The target is NsrR, an HTH-type transcriptional repressor from a Flavobacteriales bacterium.

Target sequence: MFSKACEYGIRAAMCLASFGRTDRRMSIREVAERTGSPEAFTAKVLRKLVEGGVVVSQRGPHGGFLISPEQARKIRISHIVDLIDGDSVYKGCGLGLDTCDARKPCPLHDQFAKVRADLRSMLEGTTLHDVVNGVPLDRIILKR

The starting design is a 64-residue minibinder: GRSPSREITRRYLRIARSLIEIAERQGDEELVEELRRIEEAIKSGRNYVPFFALLDLASSVISN

Predicted complex (target, then binder):
């Protein structure tokens, strides 16, 4: 699957997009608690998302991190993957899934290739809005 | 809130069905049942997206 950083980056973005529907900014601590990730790791992934223009950060006592509904409609899941894992996720076996052994393809090799291609198409065609829209905040499951 | 588009729903269903087919060939009845629950959630038109559940199950199928 994806790197751990990429998985938690997507989870953090979903968290921020969900609460951004009510214009609620969140702290690193709040995001970390909702995603089940250590604060230091959460800070690292949020920094990448801020640098990549996915997340807006504001300092101060009323600050925090936000993904507005307008931004959530523009951000595709593949953009978050690119920001955190770069192009390497699409090389070899793609998407951070287990390495394929092309020297001895298993009987399911073609089916796995089809699934990987469909997963890639899903990530490229799915916005952050598509993932969080219409889901009540108490129903968003972001922890493993 | 708005529902996911029909195209996105079709993509999720295509992936779920492919994973069910593979899990059935592996003989993993527990994974098949979990994947069928995800398929039904997608079909029902409920507005929450089982995104990470689908990705986690995909990883499990491929690791079998």

Every structure and outcome here is computed, so stronger or weaker binding refers to a prediction and never to a measurement.

The binder meets the target with two helices. Its first helix lies along the target's stretch from L108 to D130, with binder I15 against target L119 and M122 and a salt bridge from binder R14 to target D118. Its third helix brings F51 to target I77, M122 and L123, F52 to target I10, R11 and M14, and L55 and S59 to the target's N-terminus. Each trial is compared with the working design, the best so far.

If the binder carried L55I, would its predicted binding get stronger? No, it would stay about the same. In the third helix, isoleucine keeps leucine's contacts with target M1 and F2 and adds M122. Either hydrophobic shape seems to suit this patch, and L55 stays.

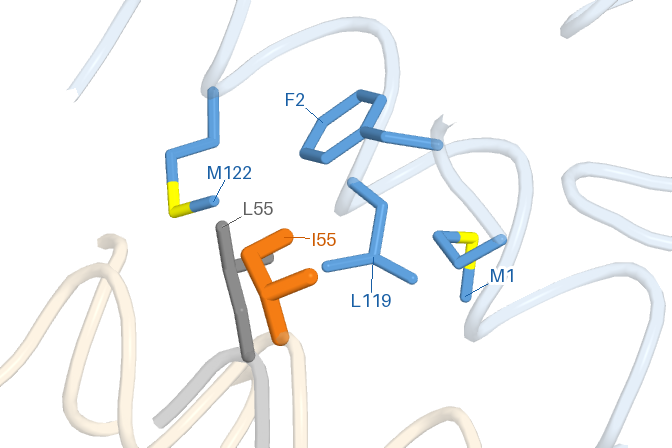
L55I beside target M1, F2, L119 and M122, with the old side chain gray, the new one orange and target residues blue. In every panel, a dashed line is a polar contact in that particular model; the text goes by what most predictions agree on, which may be fewer bonds.

Is the R14F/F51M variant predicted to bind worse? Yes, far worse, and it is dropped. The variant cannot be placed on the target with confidence, so its contacts are unknown. It gives up both the arginine paired with target D118 and the ring lying against target I77, M122 and L123, and either loss could matter.

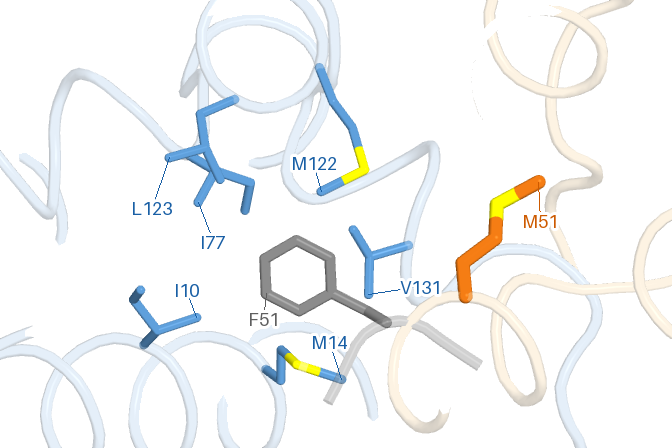
F51M near target I77, M122 and L123, with the variant laid onto the earlier design's pose.

True or false: Y48I weakens predicted binding. True, it becomes weaker, and Y48 stays. Tyrosine in the third helix rests on target V135, whereas isoleucine meets target M14, V131 and L142, and binder L55 loses target M1. The branched side chain may favor a less suitable seating of the helix.

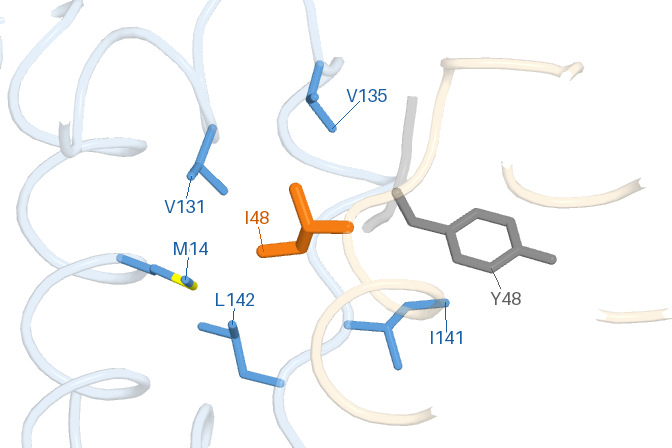
Y48I near target M14, V131, V135 and L142, with the old binder laid onto the new pose.

Would R11M in the binder strengthen predicted binding? Yes, and it enters the working design. Arginine in the first helix lies against target G125, while methionine settles against target S121 and M122. An uncharged, flexible side chain plausibly suits this surface better. Binder Y12 gains a hydrogen bond to target T126 and binder L55 reaches target M122, although a few contacts elsewhere lapse.

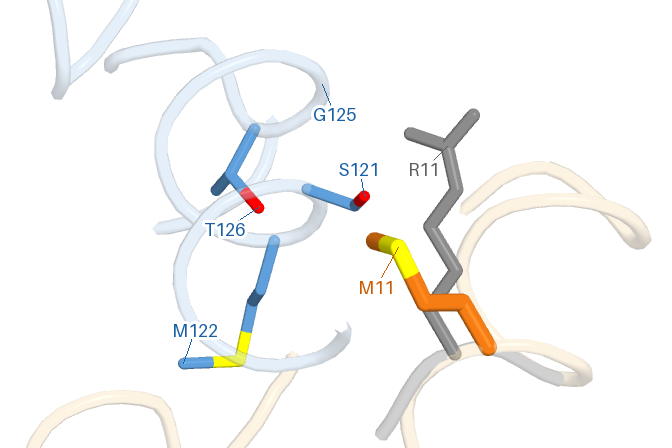
The binder's R11M beside target S121, M122, G125 and T126.

Is the I8S variant expected to bind worse? Yes, worse, so I8 remains. In the first helix, isoleucine only grazes target G125, T126 and D130, and serine makes no lasting contact. Even that light cover may be useful, or serine may make the helix less stable.

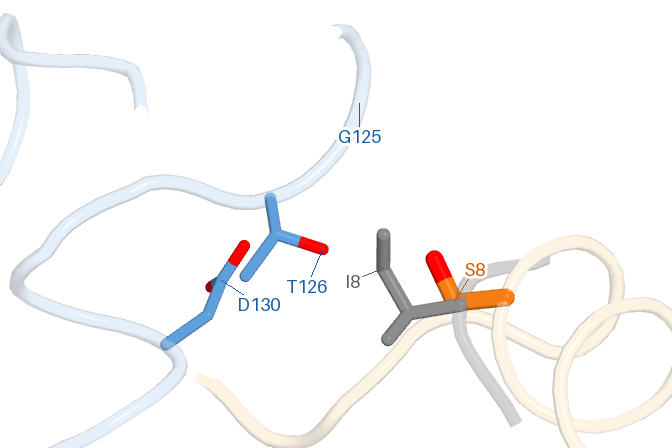
I8S near target G125, T126 and D130.

True or false: I22V makes for a weaker binder in the model. True, and it is set aside. Both side chains lie against target Q111 and F112, but the first helix's other contacts change. Binder Y12 and R25 lose hydrogen bonds to target T126 and Q111, while binder S18 gains them to target K114 and D118. The cost may come from this rearrangement more than from the smaller side chain itself.

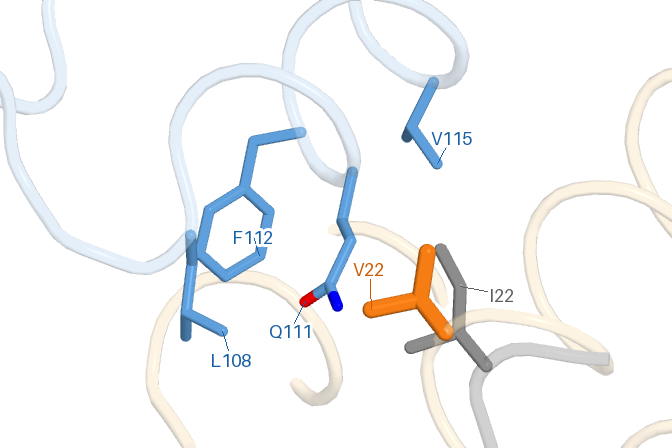
I22V beside target L108, Q111, F112 and V115.

If the binder carried S18A, would its computed binding get stronger? No, it would weaken instead, and S18 stays. Serine and alanine both just brush target V115 from the first helix, so local contacts do not explain the result. Farther away, binder Y12 loses its hydrogen bond to target T126, and binder D56 gains a salt bridge to target R11.

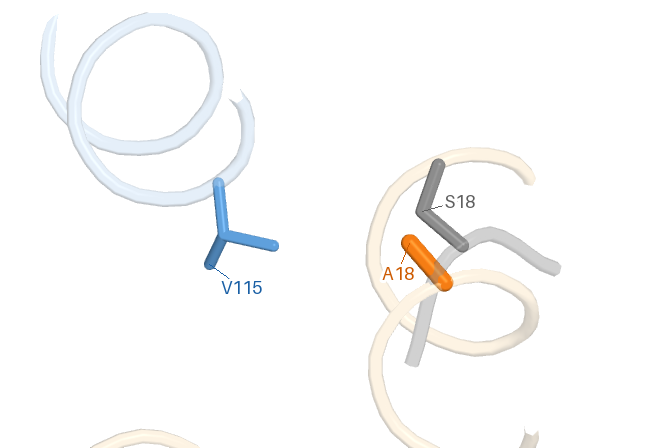
S18A next to target V115.

Is the P4R/S59D variant predicted to bind worse? No, better, and both substitutions join the working design. Proline, at the start of the first helix, has no lasting contact, whereas arginine forms a salt bridge with target D130 and a hydrogen bond to the backbone of target G125. Aspartate in the third helix lies against target M1, as serine does. The new charge pair is an appealing explanation, but neither substitution is tested alone.

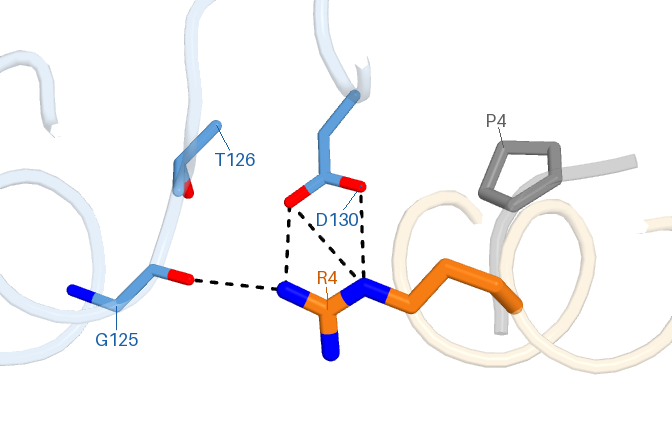
P4R beside target G125, T126 and D130.

True or false: E21D weakens the modelled binding. False; it barely shifts, and E21 stays. Glutamate skims target Q111 from the first helix, and the shorter aspartate hydrogen-bonds to it. Such a bond may gain little if it merely replaces one to water.

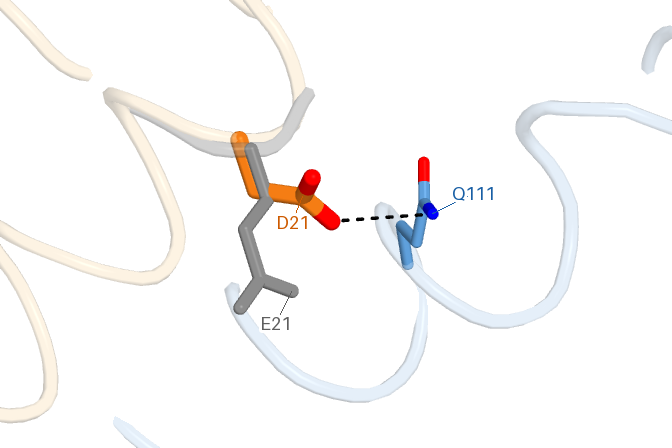
E21D next to target Q111.

Would L19F make predicted binding stronger? No, it would weaken sharply, so L19 is kept. Leucine meets target V115, and phenylalanine also reaches target L119. Along the same helix, however, binder I15 loses target L119, binder I22 loses target V115, and binder R25 loses its hydrogen bond to target Q111. The ring probably crowds a snug site and displaces its neighbors.

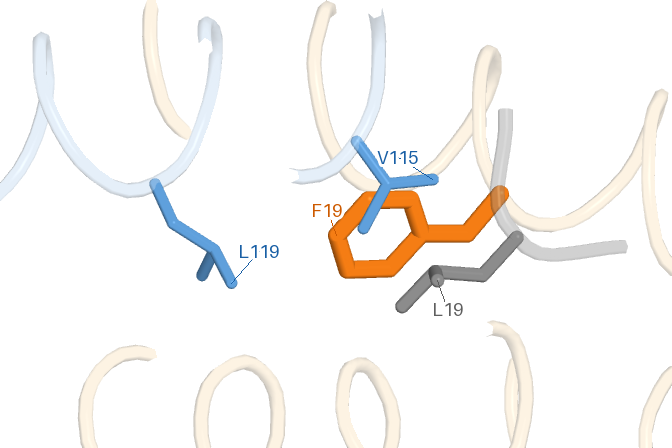
L19F beside target V115 and L119.

Is the Q26V variant expected to bind worse? Yes, worse, and it is not kept. Glutamine, late in the first helix, lightly touches target L108 and F112, while valine reaches only L108. Its shorter length or poorer fit to a helix could be responsible, though such faint contacts settle little.

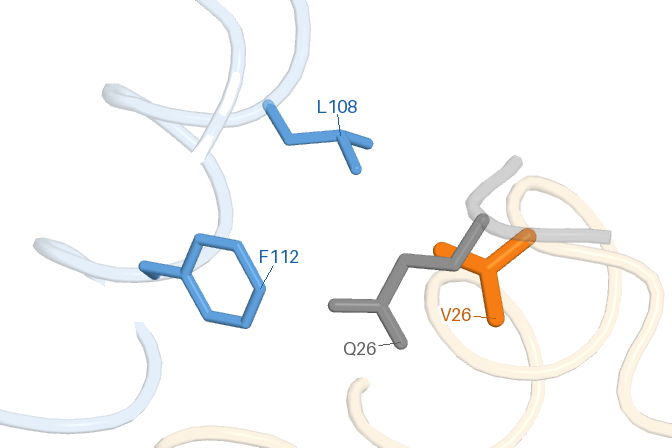
Q26V near target L108 and F112.

True or false: I15L lowers predicted affinity. False, it rises, and L15 joins the working design. Both isomers sit against target D118, L119 and M122 in the middle of the first helix. Nearby, binder R14 comes to rest on target D118 and binder S18 on target V115, while binder M11 and L55 lose target M122. Leucine branches farther from the backbone, which may let the helices fit together more comfortably.

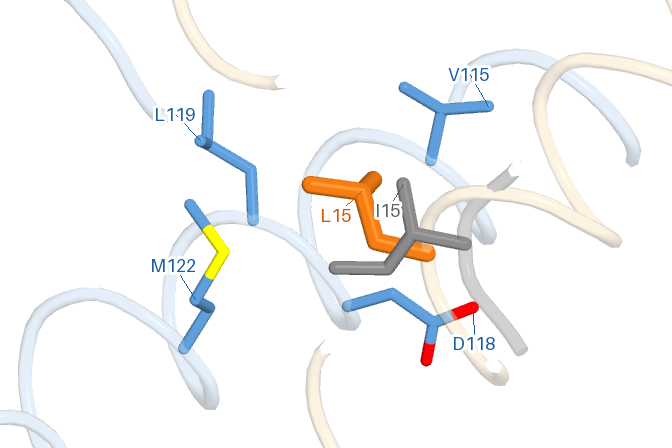
I15L among target V115, D118, L119 and M122.

If the binder carried I8L, would its predicted binding get stronger? No, it would be about the same, and I8 stays. Leucine lies against target D130 just as isoleucine does. Together with the serine result, this suggests that hydrophobic bulk matters more here than exact shape.

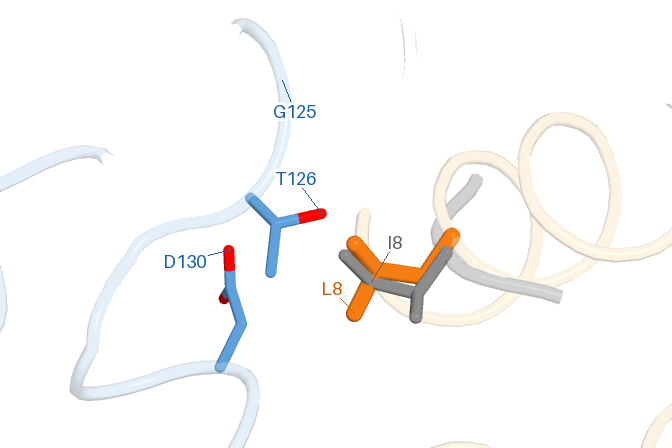
I8L near target G125, T126 and D130.

Is the I22W variant modelled to bind worse? No, about equally, and it is not adopted. Isoleucine touches target Q111, F112 and V115, while tryptophan keeps only F112, which binder V61 now also reaches. The position seems to have room for a large ring without rewarding it.

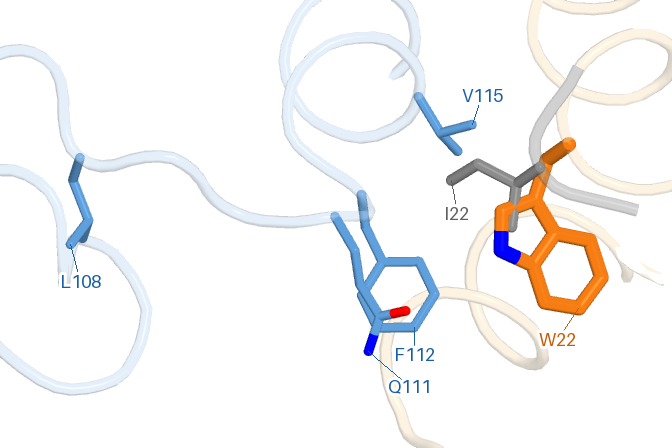
I22W beside target L108, Q111, F112 and V115.

True or false: S63H makes the binder a weaker one in the predictions. False; binding hardly moves, and S63 remains. At the end of the third helix, serine brushes target M1 and G94, and histidine only M1. Binder I62 loses target V115 and R116 at no evident cost, so this tip appears forgiving.

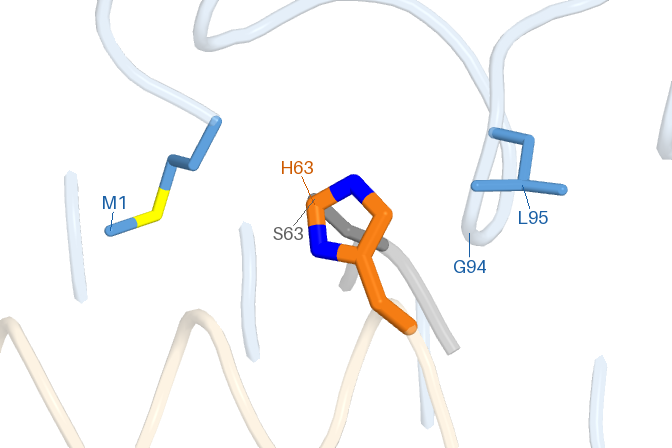
S63H near target M1, G94 and L95.

Would I22T strengthen computed binding? No, it would stay about level, so I22 remains. Threonine keeps target Q111 and F112 and gives up V115. Since it is close to valine in size, smallness alone is unlikely to explain valine's earlier result, which came in a different working design.

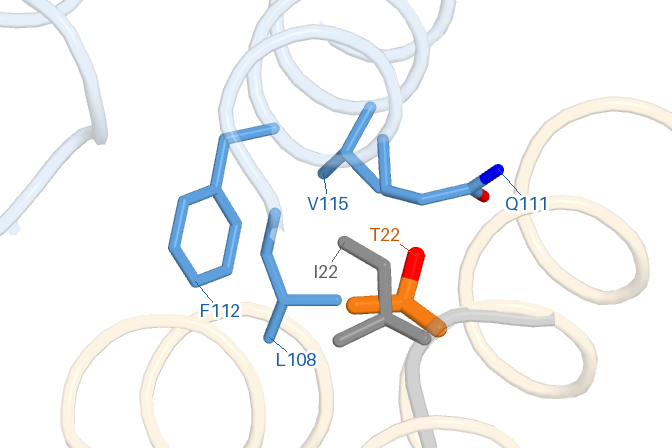
I22T beside target L108, Q111, F112 and V115.

Is the R4K/R14I/V61M/S63Q variant predicted to bind worse? Yes, much worse, and all four substitutions are discarded. Lysine loses arginine's links to target D130 and the G125 backbone, yet stays near the positive target R76. Isoleucine at binder position 14 touches target D118 but cannot pair with its charge. The two third-helix positions make only glancing contacts before and after. Losing two salt bridges is a likely cause, though no single substitution can be blamed.

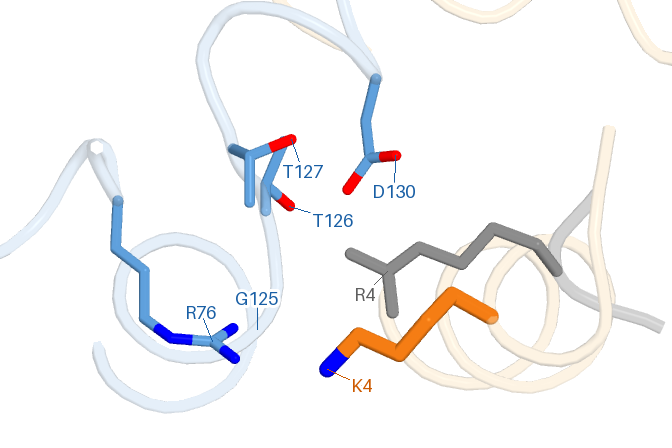
R4K near target R76, G125 and D130.

True or false: E21R/I22V/R25T/F52L weakens predicted binding. False, it becomes stronger, and all four enter the working design. Threonine keeps arginine's contact with target L108 and adds a hydrogen bond to target Q111. In the third helix, leucine retains phenylalanine's contacts with target R11, M14 and L142 but loses I10. Valine gives up target V115, and binder R21 trades glutamate's contact with target Q111 for a place near the like-charged target K114. Binder V61 and I62 gain target F112 and M1, respectively. The credit belongs to the set, which includes a substitution that fared worse alone in an earlier design.

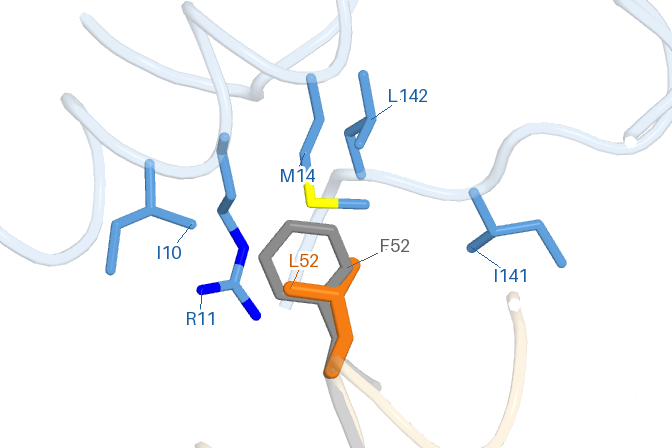
F52L beside target I10, R11, M14 and L142.

If the binder carried Y48A, would its predicted binding get stronger? No, it would remain about the same, and Y48 stays. Alanine keeps the contact with target V135 and loses the one with target R139. The ring thus seems dispensable here, and isoleucine's earlier cost may reflect its branched shape or the different design around it.

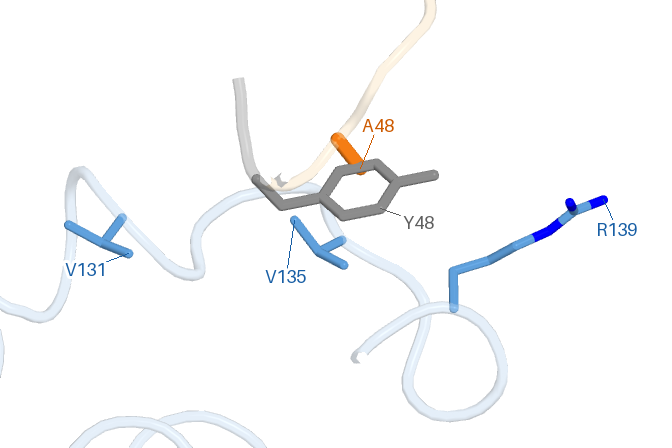
Y48A near target V131, V135 and R139.

The best design overall carries P4R/R11M/I15L/E21R/I22V/R25T/F52L/S59D. It is predicted to bind far better than the starting design, with a confidently modelled interface.

Final sequence: GRSRSREITRMYLRLARSLIRVAETQGDEELVEELRRIEEAIKSGRNYVPFLALLDLADSVISN

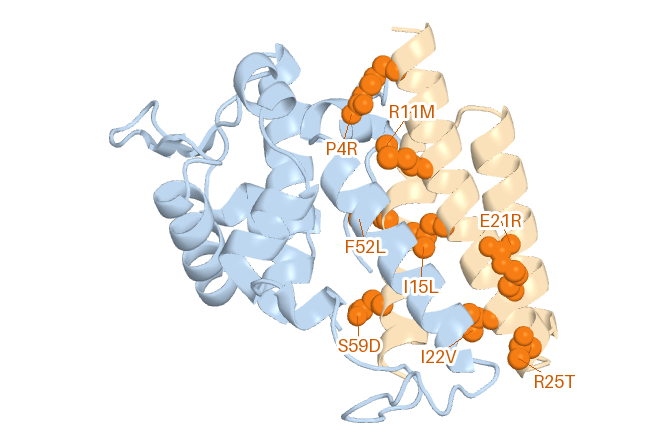
The whole final complex, with the target pale blue, the binder pale orange and side chains that differ from the start as orange spheres.

Against this target, the predictions favor a well-fitted hydrophobic center. On the binder's first helix, that means leucine at 15 against target L119 and M122, leucine at 19 against target V115, methionine at 11 near target G125, and an aliphatic side chain at 8. On the third helix, F51 lies among target M14, I77, M122, L123 and V131, flanked by L52 and by leucine or isoleucine at 55.

Around that center, the favored design places binder R4 against target D130, binder R14 and S18 by target D118, binder T25 at target Q111, and binder D59 at the backbone of target F2. Of these, only S18 is tested alone. Binder positions 21, 22, 48 and 63 accept some variety, though the results at 22 and 48 depend on the side chain and perhaps its surroundings.

The predictions argue against phenylalanine at binder position 19, serine at 8, alanine at 18, valine at 26 and isoleucine at 48, and they advise caution in replacing R14 together with R4 or F51. An added contact is not enough in itself, and is best judged by what happens to its neighbors.